Review of a minibinder against a bacterial response regulatory domain-containing protein

The target is a bacterial response regulatory domain-containing protein.

Target sequence: MPHILLVDDEEALRESLTYTLQKEGYIVTTAGDGMSAIKQFHKQVPDIILLDLMLPGIDGMEVCWRLRAFSDIPIVMLTAKDQDIEKIWGLEAGADDYITKPFSTRELLARIKAVLRRRTDEKKGDANSIAGEQGNTNAEEQIRKF

Starting binder sequence: MSKQEKAALVMLRAAIKEFEKLAKEGEEILENEEIKEIIEKTKKEVEEINKNVKNMSVDEKMEAYRKIRNAARALRKLIKEYEEKEAAQ

This is the structural model for those sequences.
């Protein structure tokens, strides 16, 4: 079972996303701020991190920066709609992908699956870079949950 | 330049750009002295950073990032509070 570390300071979003991800069969641990995220990462190393950009104290970009000093665990940033420039700079800082808030449940799950599949293919050496789109459904009329 | 230093520089540039965007918005609020003061102070800090960035260590770049980011967040809050006060009329 893949383990997701979910980092977001908004309790309602954290609870909703935890429920959704657990329902899909993921193990979920959470953190409400950047230092707690680093502590939780060391306590139980996840398979992927969902990391809000706007955190109190040290923010999501700094968390990503700190983790990349010693870890290549996939990081998907959660960002606001009007931060397109920060998406580019976040990827250069070490993030693997971005998801813009608000996002649909289906978009979130599809990105998680794609990132985890890509990592599995990389561990098999020169494996083909074919990214699977299994289970991806077009639910753009679900306006957003977060 | 190391990976960590390149990333820190990218983060610092992003924080400065976000501040400059907010400063442009805040300068249109001519009657708020608190907004003016944070813009003026932070512009001076940005100028010092730009002069010295080549010689800054990675840790110094990250400290600068936090300083500018915190100023940008404070400025955004002040602008939002002003706009909410105006909308309450």
């Amino acid at each position: 079972m893949p383990h997701i570390l979910l980092v977001d300071d908004e309790e309602a979003l954290r609870e909703s996303l935890t429920y959704t991800l657990q329902k899909e069969g993921y193990i979920v641990t959470t953190a409400g701020d950047g230092m707690s995220a680093i502590k939780q990462f060391h306590k139980q190393v996840p398979d992927i991190i969902l990391l809000d950009l706007m955190l109190p104290g040290i923010d999501g970009m700094e968390v990503c920066w700190r983790l990349r000093a010693f870890s290549d665990i996939p990081i998907v940033m959660l960002t606001a709609k009007d931060q397109d420039i920060e998406k580019i700079w976040g990827l250069e800082a070490g993030a693997d992908d971005y998801i813009t808030k608000p996002f649909s449940t289906r978009e979130l799950l599809a990105r998680i699956k794609a990132v985890l599949r890509r990592r599995t293919d990389e561990k098999k050496g020169d494996a083909n870079s074919i990214a699977g789109e299994q289970g991806n459904t077009n639910a753009e009329e679900q306006i957003r949950k977060f | 330049m190391s990976k960590q230093e390149k990333a820190a520089l990218v983060m610092l540039r992003a924080a400065i750009k976000e501040f400059e965007k907010l400063a442009k918005e805040g300068e249109e609020i001519l009657e708020n002295e608190e907004i003016k003061e944070i813009i003026e102070k932070t512009k001076k800090e940005v100028e010092e950073i730009n002069k010295n960035v080549k010689n800054m260590s990675v840790d110094e770049k990250m400290e600068a990032y936090r300083k500018i980011r915190n100023a940008a967040r404070a400025l955004r809050k002040l602008i939002k509070e002003y706009e909410e006060k105006e909308a309450a009329q």

Nothing here was measured in an experiment; all structures and effects on binding are computed predictions.

The first variant makes two changes in the binder's first helix, Gln4→Lys and Val10→Pro, and ranks far worse than the starting design. Gln4 hydrogen-bonds with target Trp65 and lies against Ala69, while Val10 touches target Trp89 and Glu92. The variant has no reliable bound model. Proline probably disrupts the helix, and lysine may not reproduce the glutamine's bonding, but these effects cannot be separated.

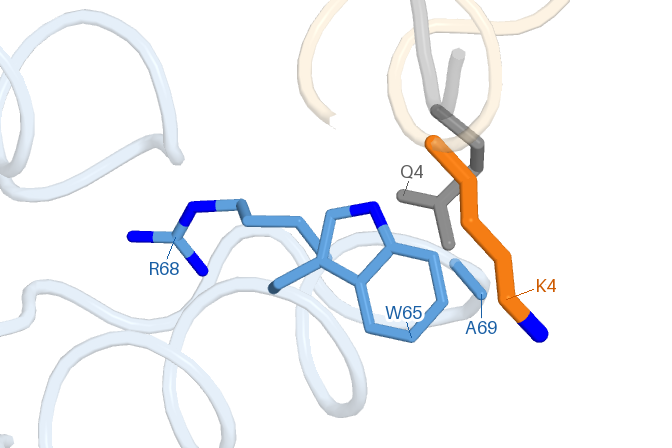
Gln4→Lys, with the old side chain in gray, the new one in orange, and target Trp65, Arg68 and Ala69 in blue. Each close-up shows one of several predicted models, with close polar atoms joined by dashes; the text follows the consensus of the predictions, so the two can differ.

Gln4→Asp with Lys21→Ala is also a far poorer predicted binder, again without a dependable placement on the target. Binder Lys21 only grazes target Asp82, so suspicion falls mainly on position 4, where aspartate is shorter than glutamine and cannot donate a side-chain hydrogen bond to the target's backbone.

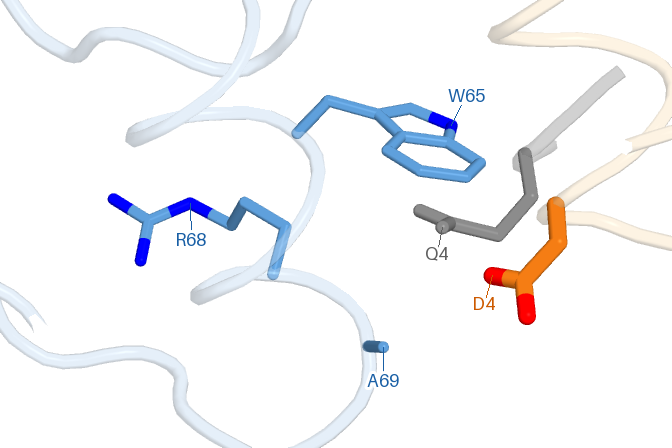
Gln4→Asp beside target Trp65, Arg68 and Ala69.

With Val10→Ala and Lys21→Arg, predicted affinity increases. Ala10 keeps contact with target Glu92 but leaves Trp89, and Arg21 has no steady partner. The binder shifts, bringing its Met11, Ala15 and Glu18 against target Glu92, Trp89 and Ile85, respectively, while its Tyr65 loses target Asp59. The smaller alanine may let the helix settle differently, though neither change is tested alone. This becomes the working design.

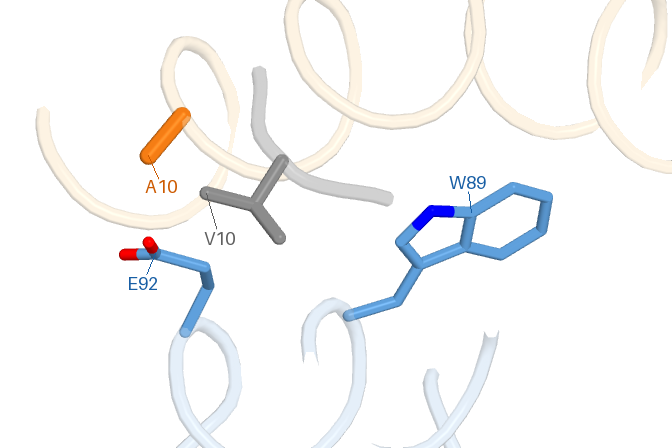
Val10→Ala beside target Trp89 and Glu92.

Glu18→Asn ranks about level with the working design and is not kept. Both side chains rest against target Ile85 and Trp89. Binder Tyr65 regains its hydrogen bond to target Asp59, while binder Met11 and Arg73 lose some packing. The negative charge at position 18 appears to matter little.

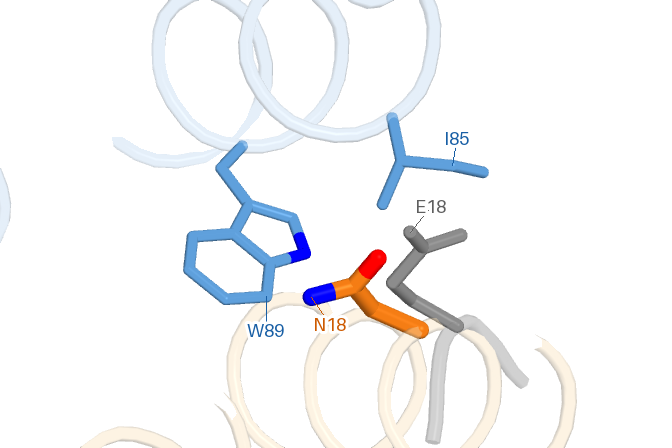
Glu18→Asn with target Ile85 and Trp89.

Ala14→Val leaves predicted affinity essentially unchanged. Alanine only brushes target Trp89, whereas valine reaches the hydrophobic patch formed by target Ile85, Ile88 and Trp89. Binder Arg73 loses its packing against target Glu86, but the contacts do not clearly explain why the added nonpolar contact brings no gain. Alanine stays.

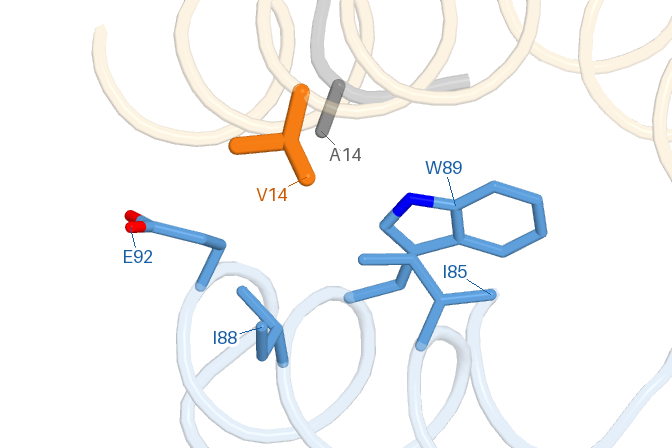
Ala14→Val among target Ile85, Ile88, Trp89 and Glu92.

The predicted effect of Ala14→Leu together with Arg66→Gln is neutral, and neither is adopted. Leucine lies against target Trp89 and Glu92. In the binder's third helix, Gln66 replaces a salt bridge to target Glu62 with a hydrogen bond, and binder Met11 loses contact with target Trp65. A gain and a loss may cancel, or both changes may matter little.

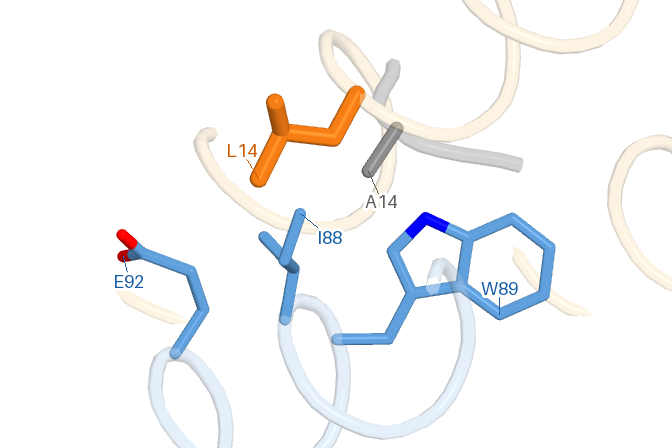
Ala14→Leu near target Ile88, Trp89 and Glu92.

Arg66→Lys alone is expected to give a weaker binder. Lysine preserves the salt bridge to target Glu62 but sits close to the target's own Arg66, a like charge. Binder Met11, Ala15 and Glu18 also lose the packing they gained in the earlier shift, although binder Tyr65 and Arg69 gain polar contacts. Since glutamine is tolerated in the previous pair, side-chain geometry and charge placement seem more important than simply having a positive charge.

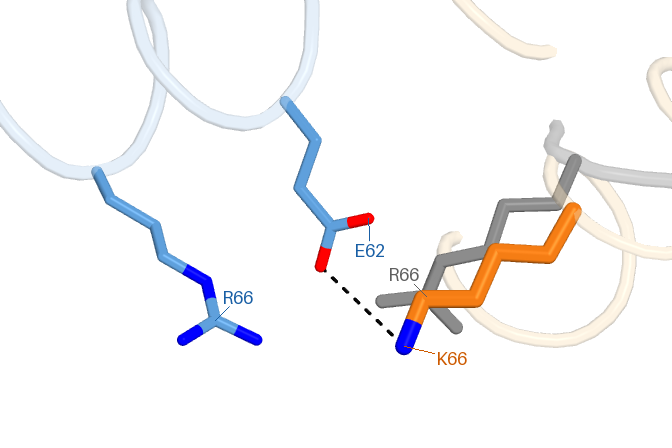
Binder Arg66→Lys with target Glu62 and Arg66.

Combining Met62→Phe and Arg73→Glu sharply decreases predicted affinity, and no trustworthy complex emerges. Met62 lies against target Glu62 and Trp65, while Arg73 touches target Met54 and forms salt bridges with Asp59 and Glu86. A glutamate facing those acids would probably be repelled. The rigid phenylalanine may also fit badly where flexible methionine sits.

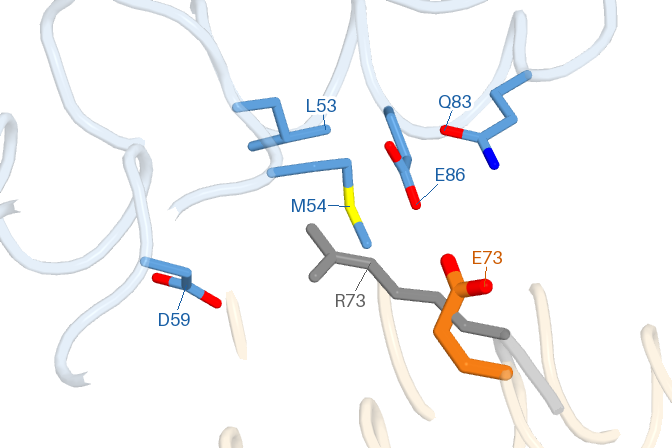
Arg73→Glu near target Met54, Asp59 and Glu86.

Glu18→Tyr with Lys80→Leu ranks about the same as the working design, which is retained. Tyrosine meets target Ile85 and Trp89, just as glutamate does. Leucine gives up the lysine's salt bridge to target Asp82, but binder Arg76 gains a hydrogen bond to that residue's backbone, which may compensate.

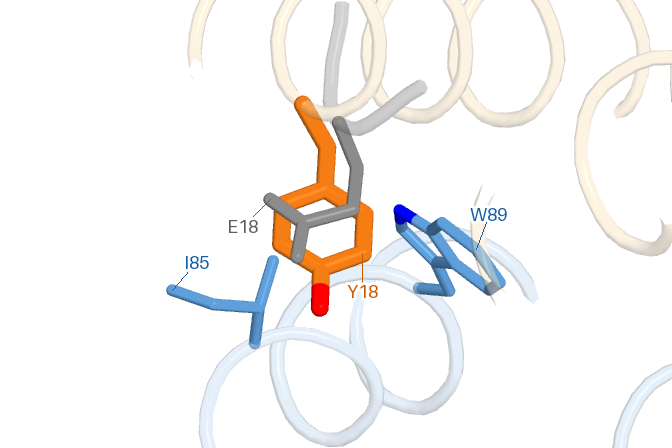
Glu18→Tyr beside target Ile85 and Trp89.

Ala7→Met produces a better predicted binder and is carried forward. Alanine scarcely reaches target Trp65 and Glu92, while methionine packs against target Trp65, Arg68 and Ala93. This single change earns the credit, probably because a long, flexible, nonpolar side chain fills space left empty beside the tryptophan. The gain comes despite binder Arg73 losing its packing against target Glu86.

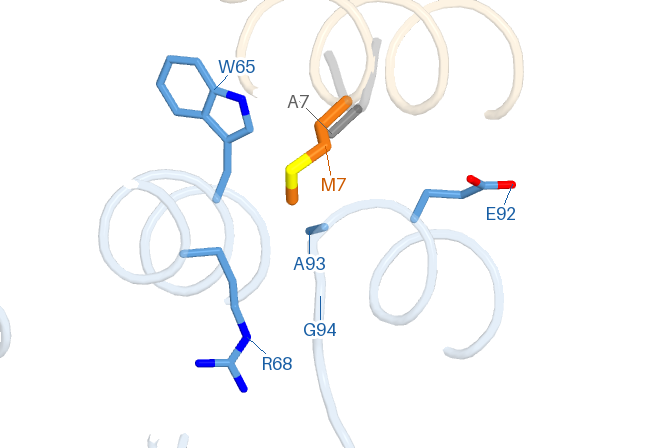
Ala7→Met among target Trp65, Arg68, Glu92 and Ala93.

Ala15→Lys and Lys17→Leu together have a positive predicted effect, and both enter the working design. Position 15 trades packing against target Trp89 for a salt bridge with Asp59. Position 17, previously without a lasting contact, now touches target Ile85. The binder shifts, and its Met11 and Arg69 engage target Glu62 while its Tyr65 meets target Asp59; some first-helix contacts are lost. The charge pairing and the hydrophobic contact are both plausible contributors.

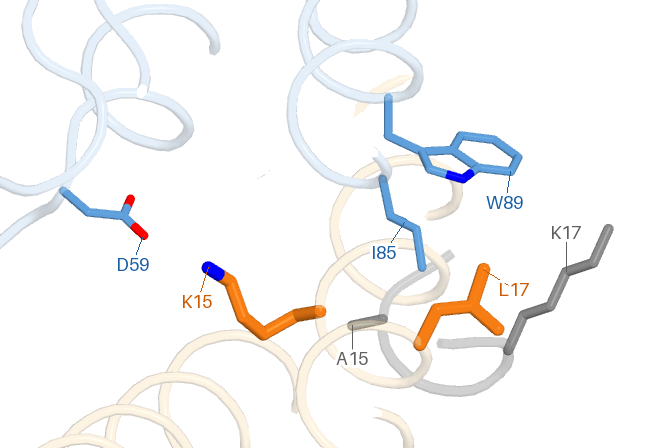
Ala15→Lys and Lys17→Leu with target Asp59, Ile85 and Trp89.

The variant carrying Met11→Ala and Arg66→Lys is expected to be a much weaker binder. Met11 spans target Met61, Glu62, Trp65 and Ala93, of which alanine reaches only Met61. Binder Gln4 also loses its hydrogen bond to the backbone of target Trp65. Lys66 keeps the salt bridge to target Glu62. A cavity at the center of the interface is a likely cost, but the lysine, already unfavorable alone, may share the blame.

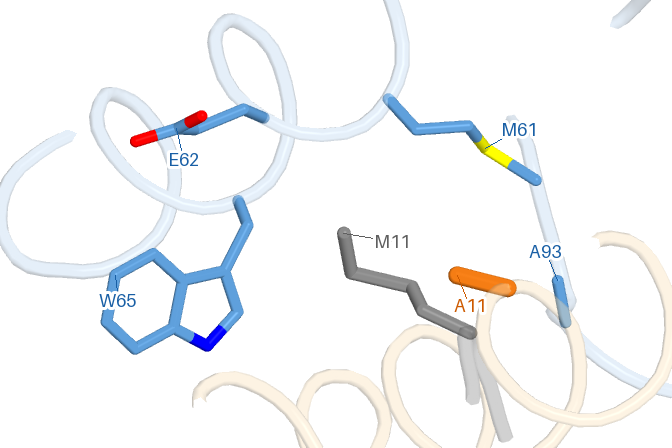
Met11→Ala among target Met61, Glu62, Trp65 and Ala93.

Arg13→Trp with Arg66→Glu ranks far worse. Position 13 hardly meets the target with either side chain. At binder position 66, however, a salt bridge to target Glu62 gives way to closely spaced negative charges, and binder Gln4 loses its hydrogen bonding to target Trp65 and its contact with Ala69. Repulsion is the likelier cause, although it is not isolated.

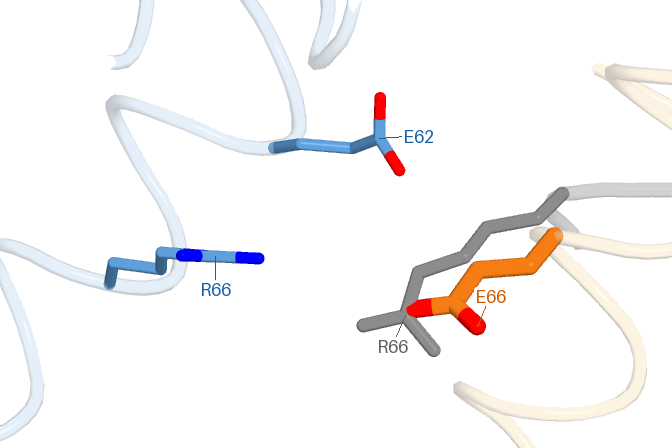
Binder Arg66→Glu with target Glu62 and Arg66.

After Glu18→Leu, predicted affinity holds steady. In the current pose, glutamate lies against target Glu86, a like charge. Leucine removes that pairing but only skims target Ile85 and Glu86. Any repulsion here seems to cost little, and the working design keeps its glutamate.

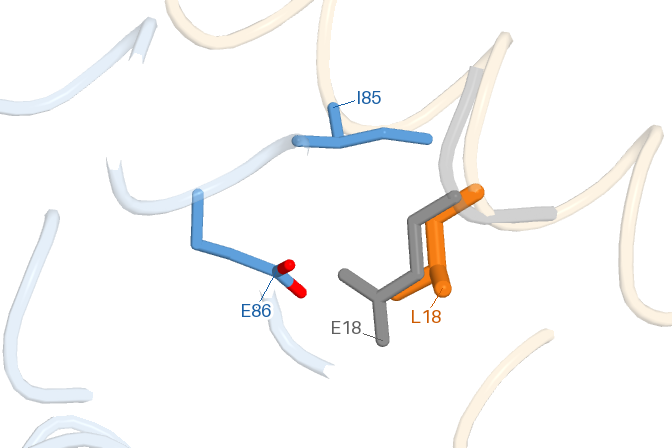
Glu18→Leu near target Ile85 and Glu86.

Lys3→Arg with Ala14→Ile is expected to be a stronger binder and becomes the working design. Where alanine touches only target Trp89, isoleucine also reaches Met61, Ile85 and Ile88. Arg3 lies against target Arg68 despite their like charges, where lysine made only glancing contact, and binder Arg69 gains a salt bridge to target Asp59. Filling the hydrophobic patch is a plausible explanation, but valine and leucine brought no evident gain earlier. Isoleucine's shape, the intervening shift in pose or Arg3 could account for the difference.

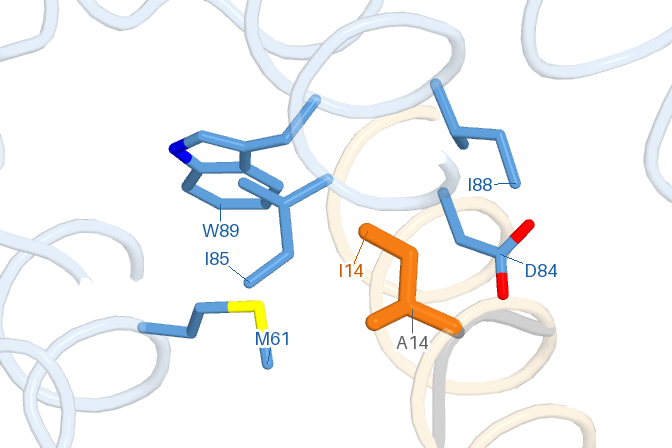
Ala14→Ile, with the old binder laid onto the new pose, among target Met61, Ile85, Ile88 and Trp89.

For Arg3→Trp with Gln4→Glu, the predicted effect is strongly negative. Tryptophan lies against target Arg68 and Ala69 and removes the like-charge pairing. Glu4 still touches target Trp65 but loses the hydrogen bonding to it, along with the contact with Ala69. Glutamate is about the size of glutamine but lacks its amide donor, which suggests that this group matters, though a cost from the tryptophan cannot be excluded.

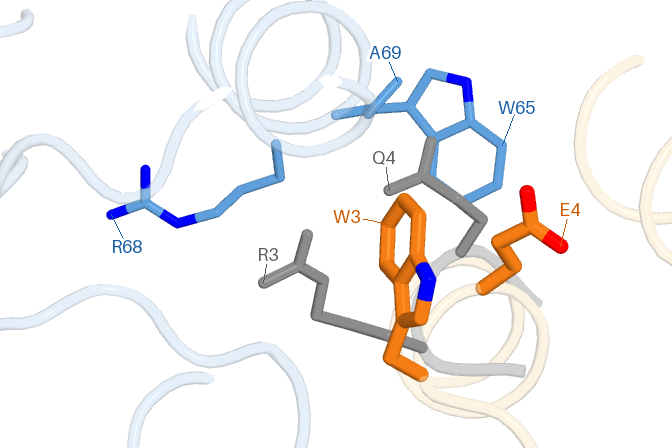
Gln4→Glu and Arg3→Trp beside target Trp65, Arg68 and Ala69.

Asn50→Ile, in the binder's second helix, makes no appreciable difference to the ranking and is not kept. Neither side chain has a persistent contact with the target, consistent with a position outside the interface.

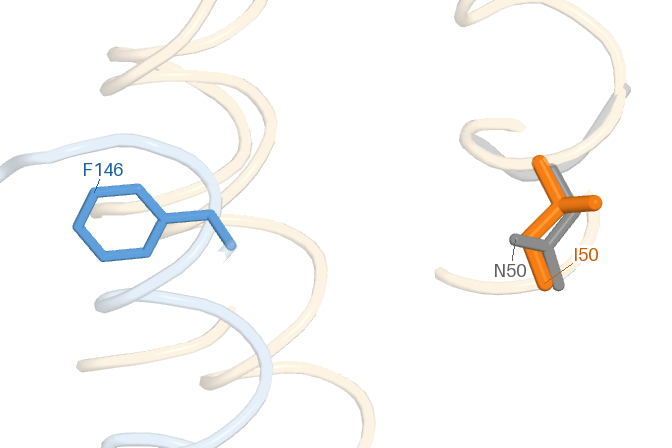
Asn50→Ile, with target Phe146 drawn.

Ile16→Phe with Asn50→Thr is about as good a predicted binder as the working design and does not replace it. Neither position holds a target contact before or after, so the new side chains presumably have nothing to engage.

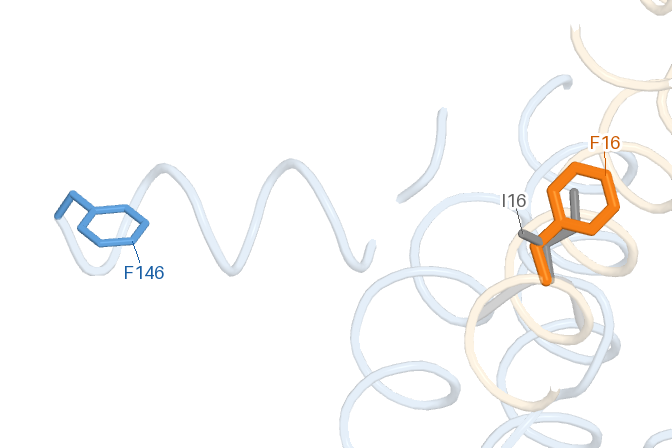
Ile16→Phe, with target Phe146 drawn.

The best design overall carries Lys3→Arg, Ala7→Met, Val10→Ala, Ala14→Ile, Ala15→Lys, Lys17→Leu and Lys21→Arg. It ranks far better than the starting design, and its interface is predicted with confidence.

Final binder sequence: MSRQEKMALAMLRIKILEFERLAKEGEEILENEEIKEIIEKTKKEVEEINKNVKNMSVDEKMEAYRKIRNAARALRKLIKEYEEKEAAQ

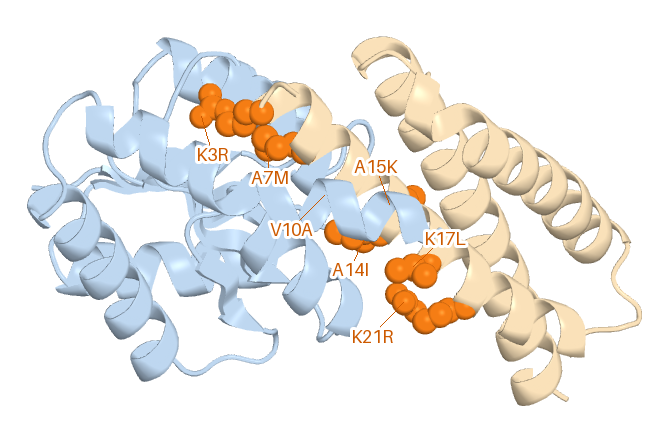
The whole final complex, with the target in pale blue, the binder in pale orange and the side chains that differ from the start as orange spheres.

The predictions favor a binder whose first helix lays sizable nonpolar side chains along the target surface running from Trp65 through Met61 to Trp89, Ile88 and Ile85. Binder Met7, Met11 and Ile14 do this, with the clearest evidence for Met7, while binder Met62 meets target Trp65 from the third helix. A small residue at binder position 10 is compatible with this arrangement. Position 4 appears to need glutamine for hydrogen bonding to target Trp65: every variant replacing it ranks far worse, although each also carries a second change.

Around that core, the predictions favor positive charges and hydrogen-bond donors facing the target's acids. Binder Lys15, Tyr65 and Arg69 engage target Asp59, and binder Arg66 and Arg69 pair with target Glu62. In the final model, binder Arg21 pairs with target Asp82 and Asp84, binder Leu17 rests against that same Asp84, and binder Arg73 bonds to the backbone of target Leu55 and Gly57.

The predictions argue against lysine at binder position 66 and, on the evidence of paired changes, against acids at 66 or 73, a shortened side chain at 11 and proline within the first helix. The substitutions tried at binder positions 16, 18, 50 and 80 offer no evident gain in predicted affinity.